Biochemist: The target is an Asp23/Gls24 family envelope stress response protein from Pseudonocardiaceae: MTTVAELAHRIAHAVSADPAVARLDAGSLGLVATYVPGGKVAGVRVASPTGPVVLGVVLYLDRPLPEVTARLRELVRSVAGDMAVNVEVAGVVSTVDDAGELPPR

The starting antibody Fv, with heavy (HC) and light (LC) chains each numbered sequentially, is: VH: QVQLVQSGAEVKKPGASVKVSCKASGYIFTNYYMNWVRQAPRQGLEWMGMINPDDGDTRYAQKFKDRVTMTRDTSTSTVYMELSSLRSEDTAVYYCARGKVVDDIPIMYYWGQGTLVTVSS VL: DIVMTQTPLSLSVTPGQPASISCRSSESLDRPFRPPQLYWYLHKPGQPPQLLIYLLSLRFSGVPDRFSGSGSGTDFTLKISRVEAEDVGVYYCMQSLQYPPTFGGGTKVEIK

This is the structural model for those sequences.
Amino acid sequence: MTTVAELAHRIAHAVSADPAVARLDAGSLGLVATYVPGGKVAGVRVASPTGPVVLGVVLYLDRPLPEVTARLRELVRSVAGDMAVNVEVAGVVSTVDDAGELPPR
Amino acid sequence: QVQLVQSGAEVKKPGASVKVSCKASGYIFTNYYMNWVRQAPRQGLEWMGMINPDDGDTRYAQKFKDRVTMTRDTSTSTVYMELSSLRSEDTAVYYCARGKVVDDIPIMYYWGQGTLVTVSS
Amino acid sequence: DIVMTQTPLSLSVTPGQPASISCRSSESLDRPFRPPQLYWYLHKPGQPPQLLIYLLSLRFSGVPDRFSGSGSGTDFTLKISRVEAEDVGVYYCMQSLQYPPTFGGGTKVEIK
């Protein structure tokens, strides 16, 4: 049915399309990844077809992080099925514009 | 919150040019592509092109490639779309839209209010 | 370019009743290892277009759960389980599988 490689690609594509995600990130040791035919999927580790999943992400800092990480967990479940999902936030990118605008509150 | 505020409506004669502005706020301007999409009366939406505001790189739909120029001013967080050699069929509402590119294809998340450009003799 | 065709062109709905909008692509949007690259927008009168559904079935931030998207291959559907007055406007599908992104012709939804 669904392979680990298919899940990893599906998750990576969906997470990358979330407007709060600046990029997927494999972590400082490169451990958040899934090996697939032709390479690896950085920032998504799928242990088995039923999980668990670890996401490594860099996020834009324009919404509260707990809200974003909760949304990302639900996103993964919507494309991959009901499974355990851990989100590792490797970094943030500020939303403050150098032209003097402050982030929305 | 993300806001895209466009310049006001314009009336132009055939053969003229129009330059529409789109001022962005509520996010880091250089982190996201800006797209332009238009809608002629009784027509659907038509993607015109996009600009990377970080380096100014542009990509235009083939239909508009010879007539459209997109630029940006990072000091004012503003994107511009200029369409030259206007014809009556260019009468439309022009939208800027903030998005990302995934697999080389733009996705548009937030849109400006639109700018009506009317081309009439 | 991939042509997107929407039906119906307009839809008049009694408040509280379901609505269904069809979108058909000129070629399959199915690809291995990718979620379907199909998007739905709503253009309400007097407002900018807003994203409703991304990647076939995922609701954008703030979109009520009465909106759902489904489909595969060349056939896609947006459903509104219970139409409300605020849902009036023109609905567009968009594909982002192939450059350039292309939109359907739109479906106007109005209240009887």

Structural biologist: All structures and binding changes here are computed from modelled complexes, not measured.

Biochemist: What does valine in place of HC Tyr32 do?

Structural biologist: It is predicted to bind worse, so the starting design remains the parent. This CDR-H1 tyrosine rests against target Tyr60, and with valine the antibody cannot be placed reliably. A short, branched side chain may fail to reach that ring.

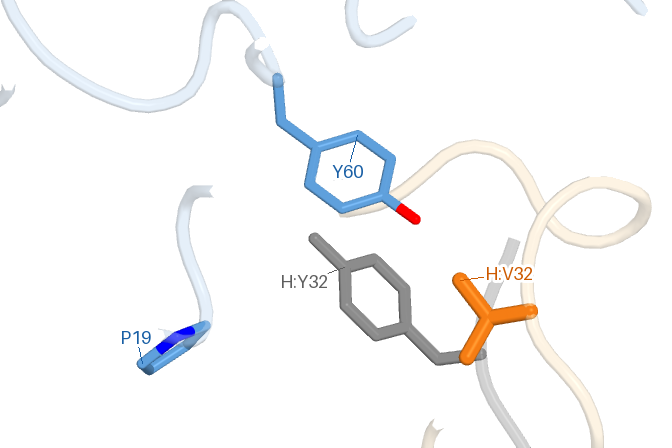
Valine (orange) in place of HC Tyr32 (gray), with target Pro19 and Tyr60 in blue. These views use one predicted model apiece and draw its polar contacts as dashes; the text counts only contacts that most of the models share.

Biochemist: And glutamine in place of HC Ile105?

Structural biologist: That is a predicted gain, and it becomes the parent. Neither residue keeps a target contact from this CDR-H3 position, so the effect may be indirect. The antibody shifts: HC Tyr32 gains contact with target Pro19 and Asp62, hydrogen bonding to the latter, while LC Leu55 leaves target Ala14.

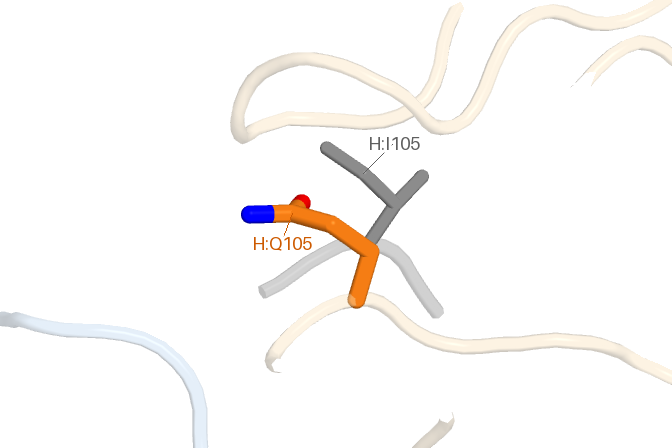
Glutamine in place of HC Ile105, with no target residue near enough to show.

Biochemist: What about aspartate in place of HC Asn31?

Structural biologist: The variant is inferior by the score and is dropped. The CDR-H1 asparagine lies against target Tyr60 and hydrogen bonds to it through its own backbone. Aspartate adds a charge at similar size, but yields no dependable structure to explain the loss.

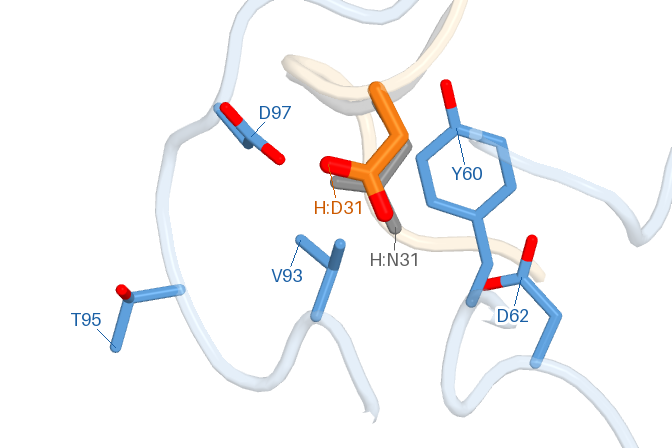
Aspartate in place of HC Asn31, overlaid on the parent's pose near target Tyr60, Asp62 and Asp97.

Biochemist: How does isoleucine in place of LC Arg34 fare?

Structural biologist: Predicted binding is about the same, so the parent stays. Both residues touch target His13 from CDR-L1, but only arginine hydrogen bonds to it. The antibody also shifts, losing the salt bridge from HC Asp57 to target Arg105. Neither bond seems essential.

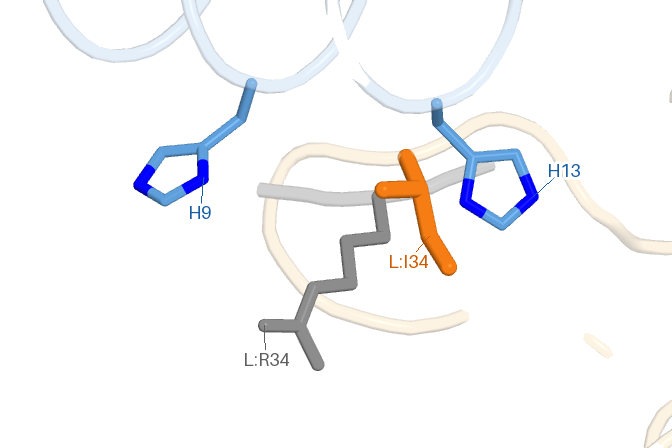
Isoleucine in place of LC Arg34, with target His9 and His13.

Biochemist: And tyrosine in place of HC Arg59?

Structural biologist: The predicted effect is neutral, and arginine is kept. Its contact from CDR-H2 to target Arg105 disappears with tyrosine, while HC Asp103 gains a hydrogen bond to target His13, perhaps compensating.

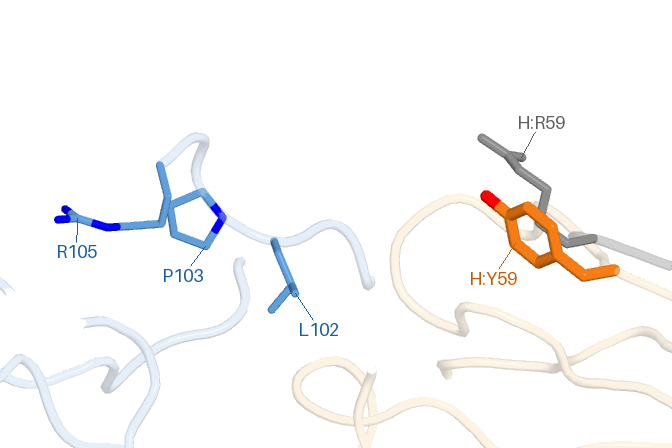
Tyrosine in place of HC Arg59, with target Leu102, Pro103 and Arg105.

Biochemist: What happens with methionine in place of HC Asp54?

Structural biologist: It scores about level with the parent, which stays. The CDR-H2 aspartate sits against target Val96, whereas methionine only grazes target Thr95. HC Asp103 gains its bond to target His13, but HC Asp57 loses its salt bridge.

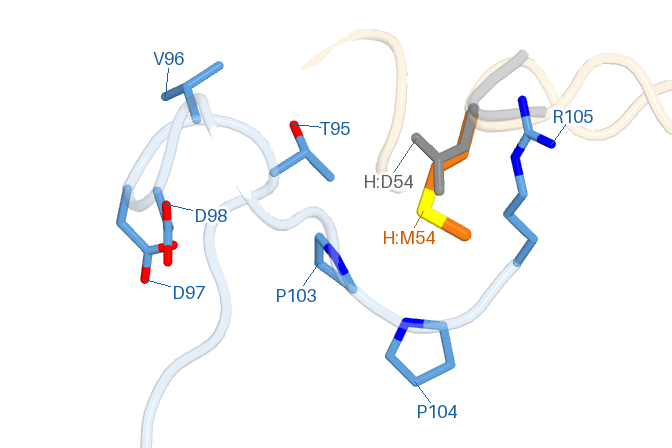
Methionine in place of HC Asp54, with target Thr95, Val96 and Arg105.

Biochemist: What of histidine in place of HC Lys100, together with glutamine in place of HC Asp103?

Structural biologist: The pair brings a large predicted loss and is rejected. In CDR-H3, the lysine hydrogen bonds to the backbone of target Ser16, Asp18 and Val21, while the aspartate only brushes target His13. The variant has no reliable pose, and this pair alone cannot apportion the blame.

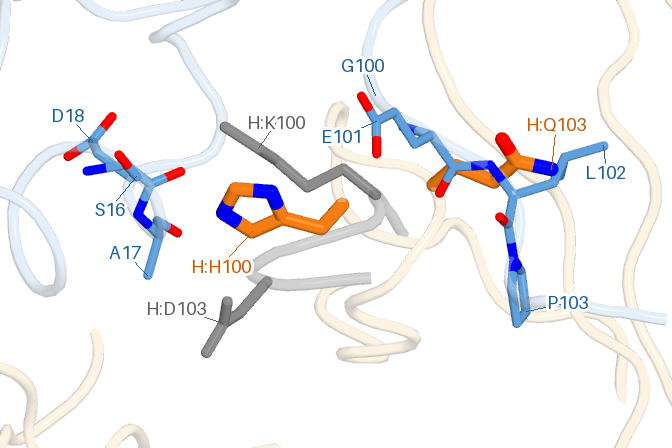
Histidine in place of HC Lys100 and glutamine in place of HC Asp103, overlaid on the parent's pose near target Ser16, Ala17 and Asp18.

Biochemist: And leucine in place of HC Lys100?

Structural biologist: It is predicted to bind far worse, so lysine stays. Again no convincing complex emerges. Lysine's ammonium group can donate hydrogen bonds to several carbonyls where the target helix ends. Leucine's side chain donates none, and histidine probably cannot match that reach and geometry.

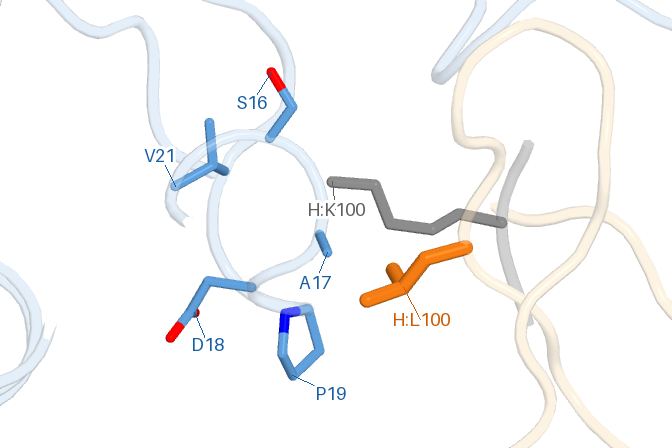
Leucine in place of HC Lys100, overlaid on the parent's pose near target Ser16, Asp18 and Val21.

Biochemist: How about threonine in place of HC Asp54?

Structural biologist: Predicted binding is essentially unchanged, and the parent stands. Contact moves from target Val96 to Thr95, and new hydrogen bonds, including one from HC Asn52 to target Asp97, bring no net benefit. With methionine also neutral, this position looks tolerant.

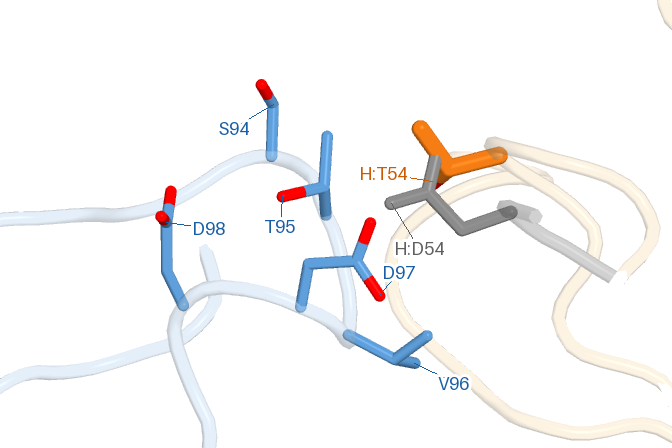
Threonine in place of HC Asp54, with target Thr95, Val96 and Asp97.

Biochemist: What does alanine in place of HC Tyr109 do?

Structural biologist: Its predicted effect is strongly negative, so tyrosine is retained. This CDR-H3 residue lies against target Pro19 and hydrogen bonds to the backbone of target Ala17. Alanine lacks both ring and hydroxyl, which may be why the antibody's placement becomes uncertain.

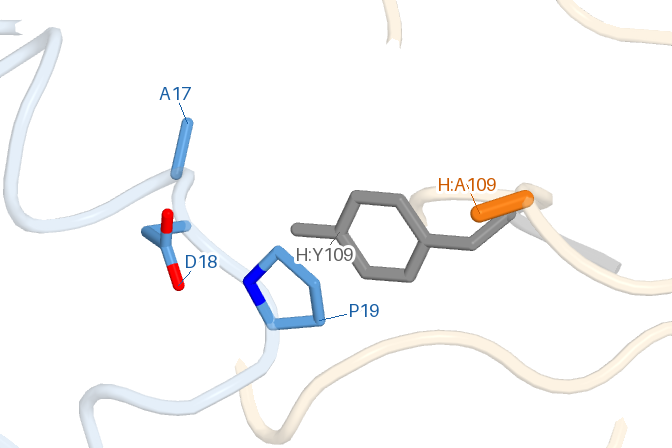
Alanine in place of HC Tyr109, overlaid on the parent's pose near target Ala17, Asp18 and Pro19.

Biochemist: And serine in place of LC Arg31?

Structural biologist: That variant is superior by the score and becomes the parent. The CDR-L1 arginine has no lasting contact, whereas serine's backbone hydrogen bonds to target Arg10. A small, uncharged residue may let the loop approach. As the antibody shifts, HC Val102 and Asp103 engage target His13, and HC Tyr32 gives up target Asp62 and its packing against target Pro19.

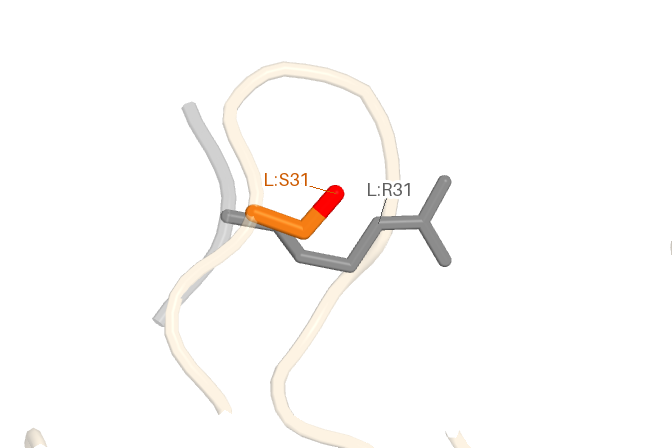
Serine in place of LC Arg31, with the old binder overlaid on the new pose and no target residue near enough to show.

Biochemist: What about aspartate in place of HC Asn31 with phenylalanine in place of HC Tyr32?

Structural biologist: Together they are predicted to bind better, and both carry forward. Both positions still touch target Tyr60, the aspartate adds a hydrogen bond to it, and HC Ile28 joins them. Phenylalanine forfeits tyrosine's bond to the backbone of target Pro19. Neither mutation can take sole credit, and since aspartate alone is unfavorable in an earlier parent, context probably matters.

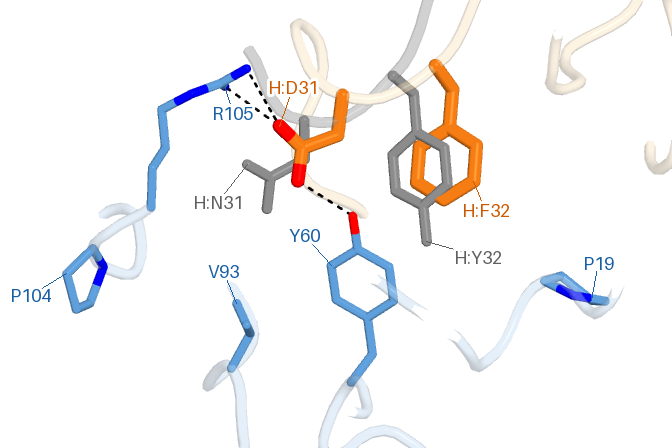
Aspartate in place of HC Asn31 and phenylalanine in place of HC Tyr32, with target Pro19 and Tyr60.

Biochemist: How does aspartate in place of LC Pro36 fare?

Structural biologist: It is far inferior by the score and is discarded. Proline only skims target Arg10, and aspartate target Val79, so direct contacts explain little. Proline may hold CDR-L1 in shape: without it, LC Pro32 leaves target Glu6 and LC Pro35 leaves target His13, although LC Tyr54 gains contacts.

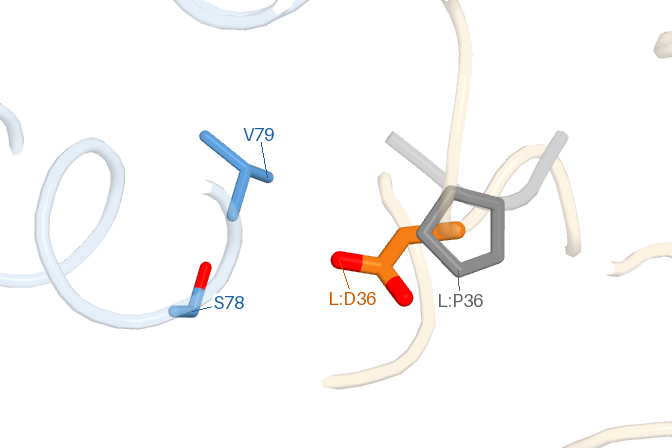
Aspartate in place of LC Pro36, with the old binder overlaid on the new pose near target Ser78 and Val79.

Biochemist: And aspartate in place of LC Phe33, plus threonine in place of LC Leu55?

Structural biologist: The predicted loss is large, and neither is kept. Phenylalanine covers target Glu6 and His9, while aspartate keeps only His9, perhaps repelled by the glutamate. In CDR-L2, leucine's packing against target His13 and Ala14 gives way to threonine's faint contact with target Ala17. Either mutation could be responsible.

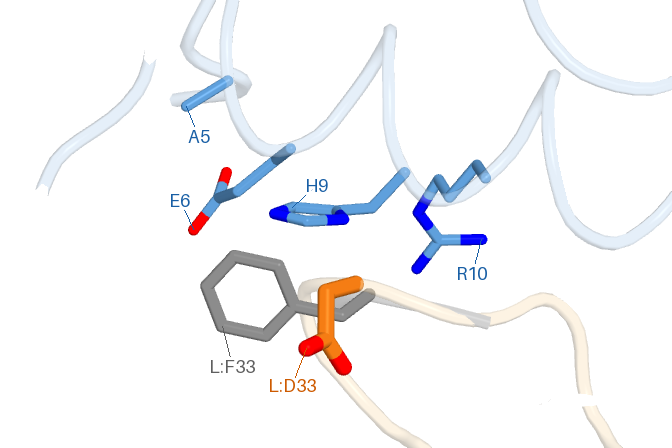
Aspartate in place of LC Phe33, with target Glu6 and His9.

Biochemist: What happens with tyrosine in place of LC Ser31?

Structural biologist: It is predicted to bind far worse, so serine stays. The backbone bond to target Arg10 vanishes, and LC Pro32 loses target Glu6. Like arginine, tyrosine finds no stable contact, suggesting that bulk is the problem here.

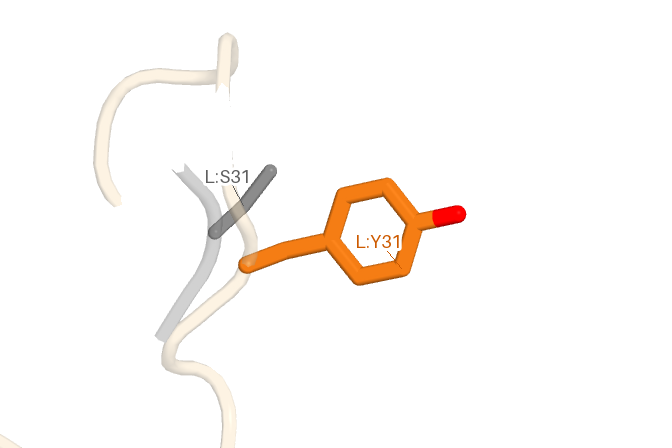
Tyrosine in place of LC Ser31, with no target residue near enough to show.

Biochemist: What of threonine in place of HC Ile28 with glutamate in place of LC Pro35?

Structural biologist: The predicted effect is negative, and the parent stands. Isoleucine nestles against target Tyr60 and Pro103, whereas threonine merely brushes target Ser94 through Asp97. Glutamate trades proline's packing against target Arg10 and His13 for a salt bridge to Arg10 and contact with target Val79. HC Asp31 also loses its bond to target Tyr60. The bridge apparently cannot offset the combined losses.

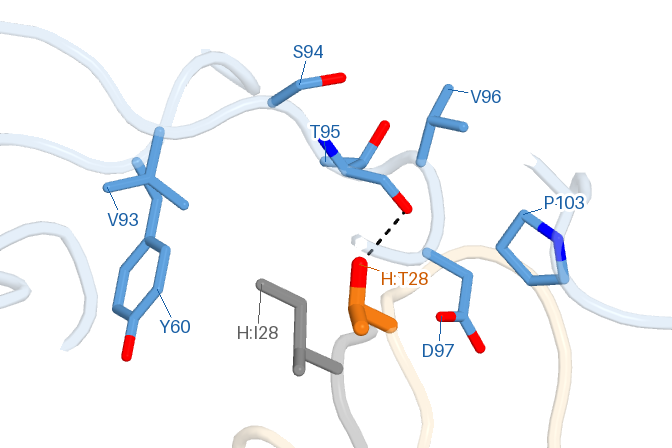
Threonine in place of HC Ile28, with target Tyr60, Val93 through Asp97, and Pro103.

Biochemist: And phenylalanine in place of LC Ser31 with lysine in place of LC Phe33?

Structural biologist: This variant is far inferior by the score and is dropped. The new phenylalanine loses serine's bond to target Arg10, and lysine keeps target His9 but not Glu6. That fits a need for a small residue at LC position 31, though either mutation may contribute.

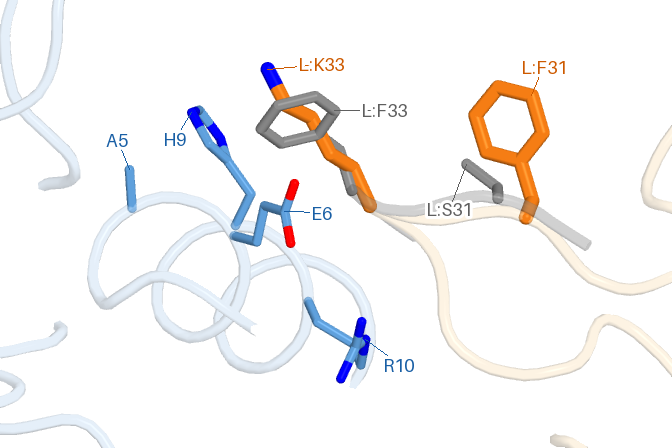
Phenylalanine in place of LC Ser31 and lysine in place of LC Phe33, with target Glu6, His9 and Arg10.

Biochemist: Which design ranks highest overall?

Structural biologist: The one with HC Asp31, Phe32 and Gln105 and LC Ser31. It has a confidently modelled interface and is predicted to bind far better than the start: VH: QVQLVQSGAEVKKPGASVKVSCKASGYIFTDFYMNWVRQAPRQGLEWMGMINPDDGDTRYAQKFKDRVTMTRDTSTSTVYMELSSLRSEDTAVYYCARGKVVDDQPIMYYWGQGTLVTVSS VL: DIVMTQTPLSLSVTPGQPASISCRSSESLDSPFRPPQLYWYLHKPGQPPQLLIYLLSLRFSGVPDRFSGSGSGTDFTLKISRVEAEDVGVYYCMQSLQYPPTFGGGTKVEIK

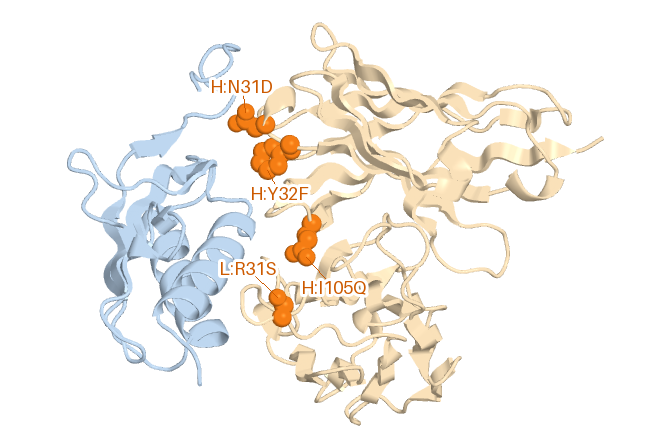
The final complex, with the target pale blue, the binder pale orange and side chains differing from the start as orange spheres.

Biochemist: So what does this target want from a binder?

Structural biologist: The predictions favor lysine at HC 100 and tyrosine at HC 109, bonding to the target backbone between Ser16 and Val21. Around target Tyr60, they favor an aromatic ring at HC 32, best as phenylalanine paired with HC Asp31, with HC Ile28 alongside. Glutamine outranks isoleucine at HC 105, apparently indirectly.

Along the target helix from Glu6 to Ala14, they favor a small residue at LC 31 and proline at LC 36. Nonpolar packing by LC Phe33, Pro35 and Leu55 also looks useful, though that evidence comes from paired mutations. Avoid bulk at LC 31, removing either CDR-H3 anchor, and exchanging the rings of CDR-L1 for charged side chains.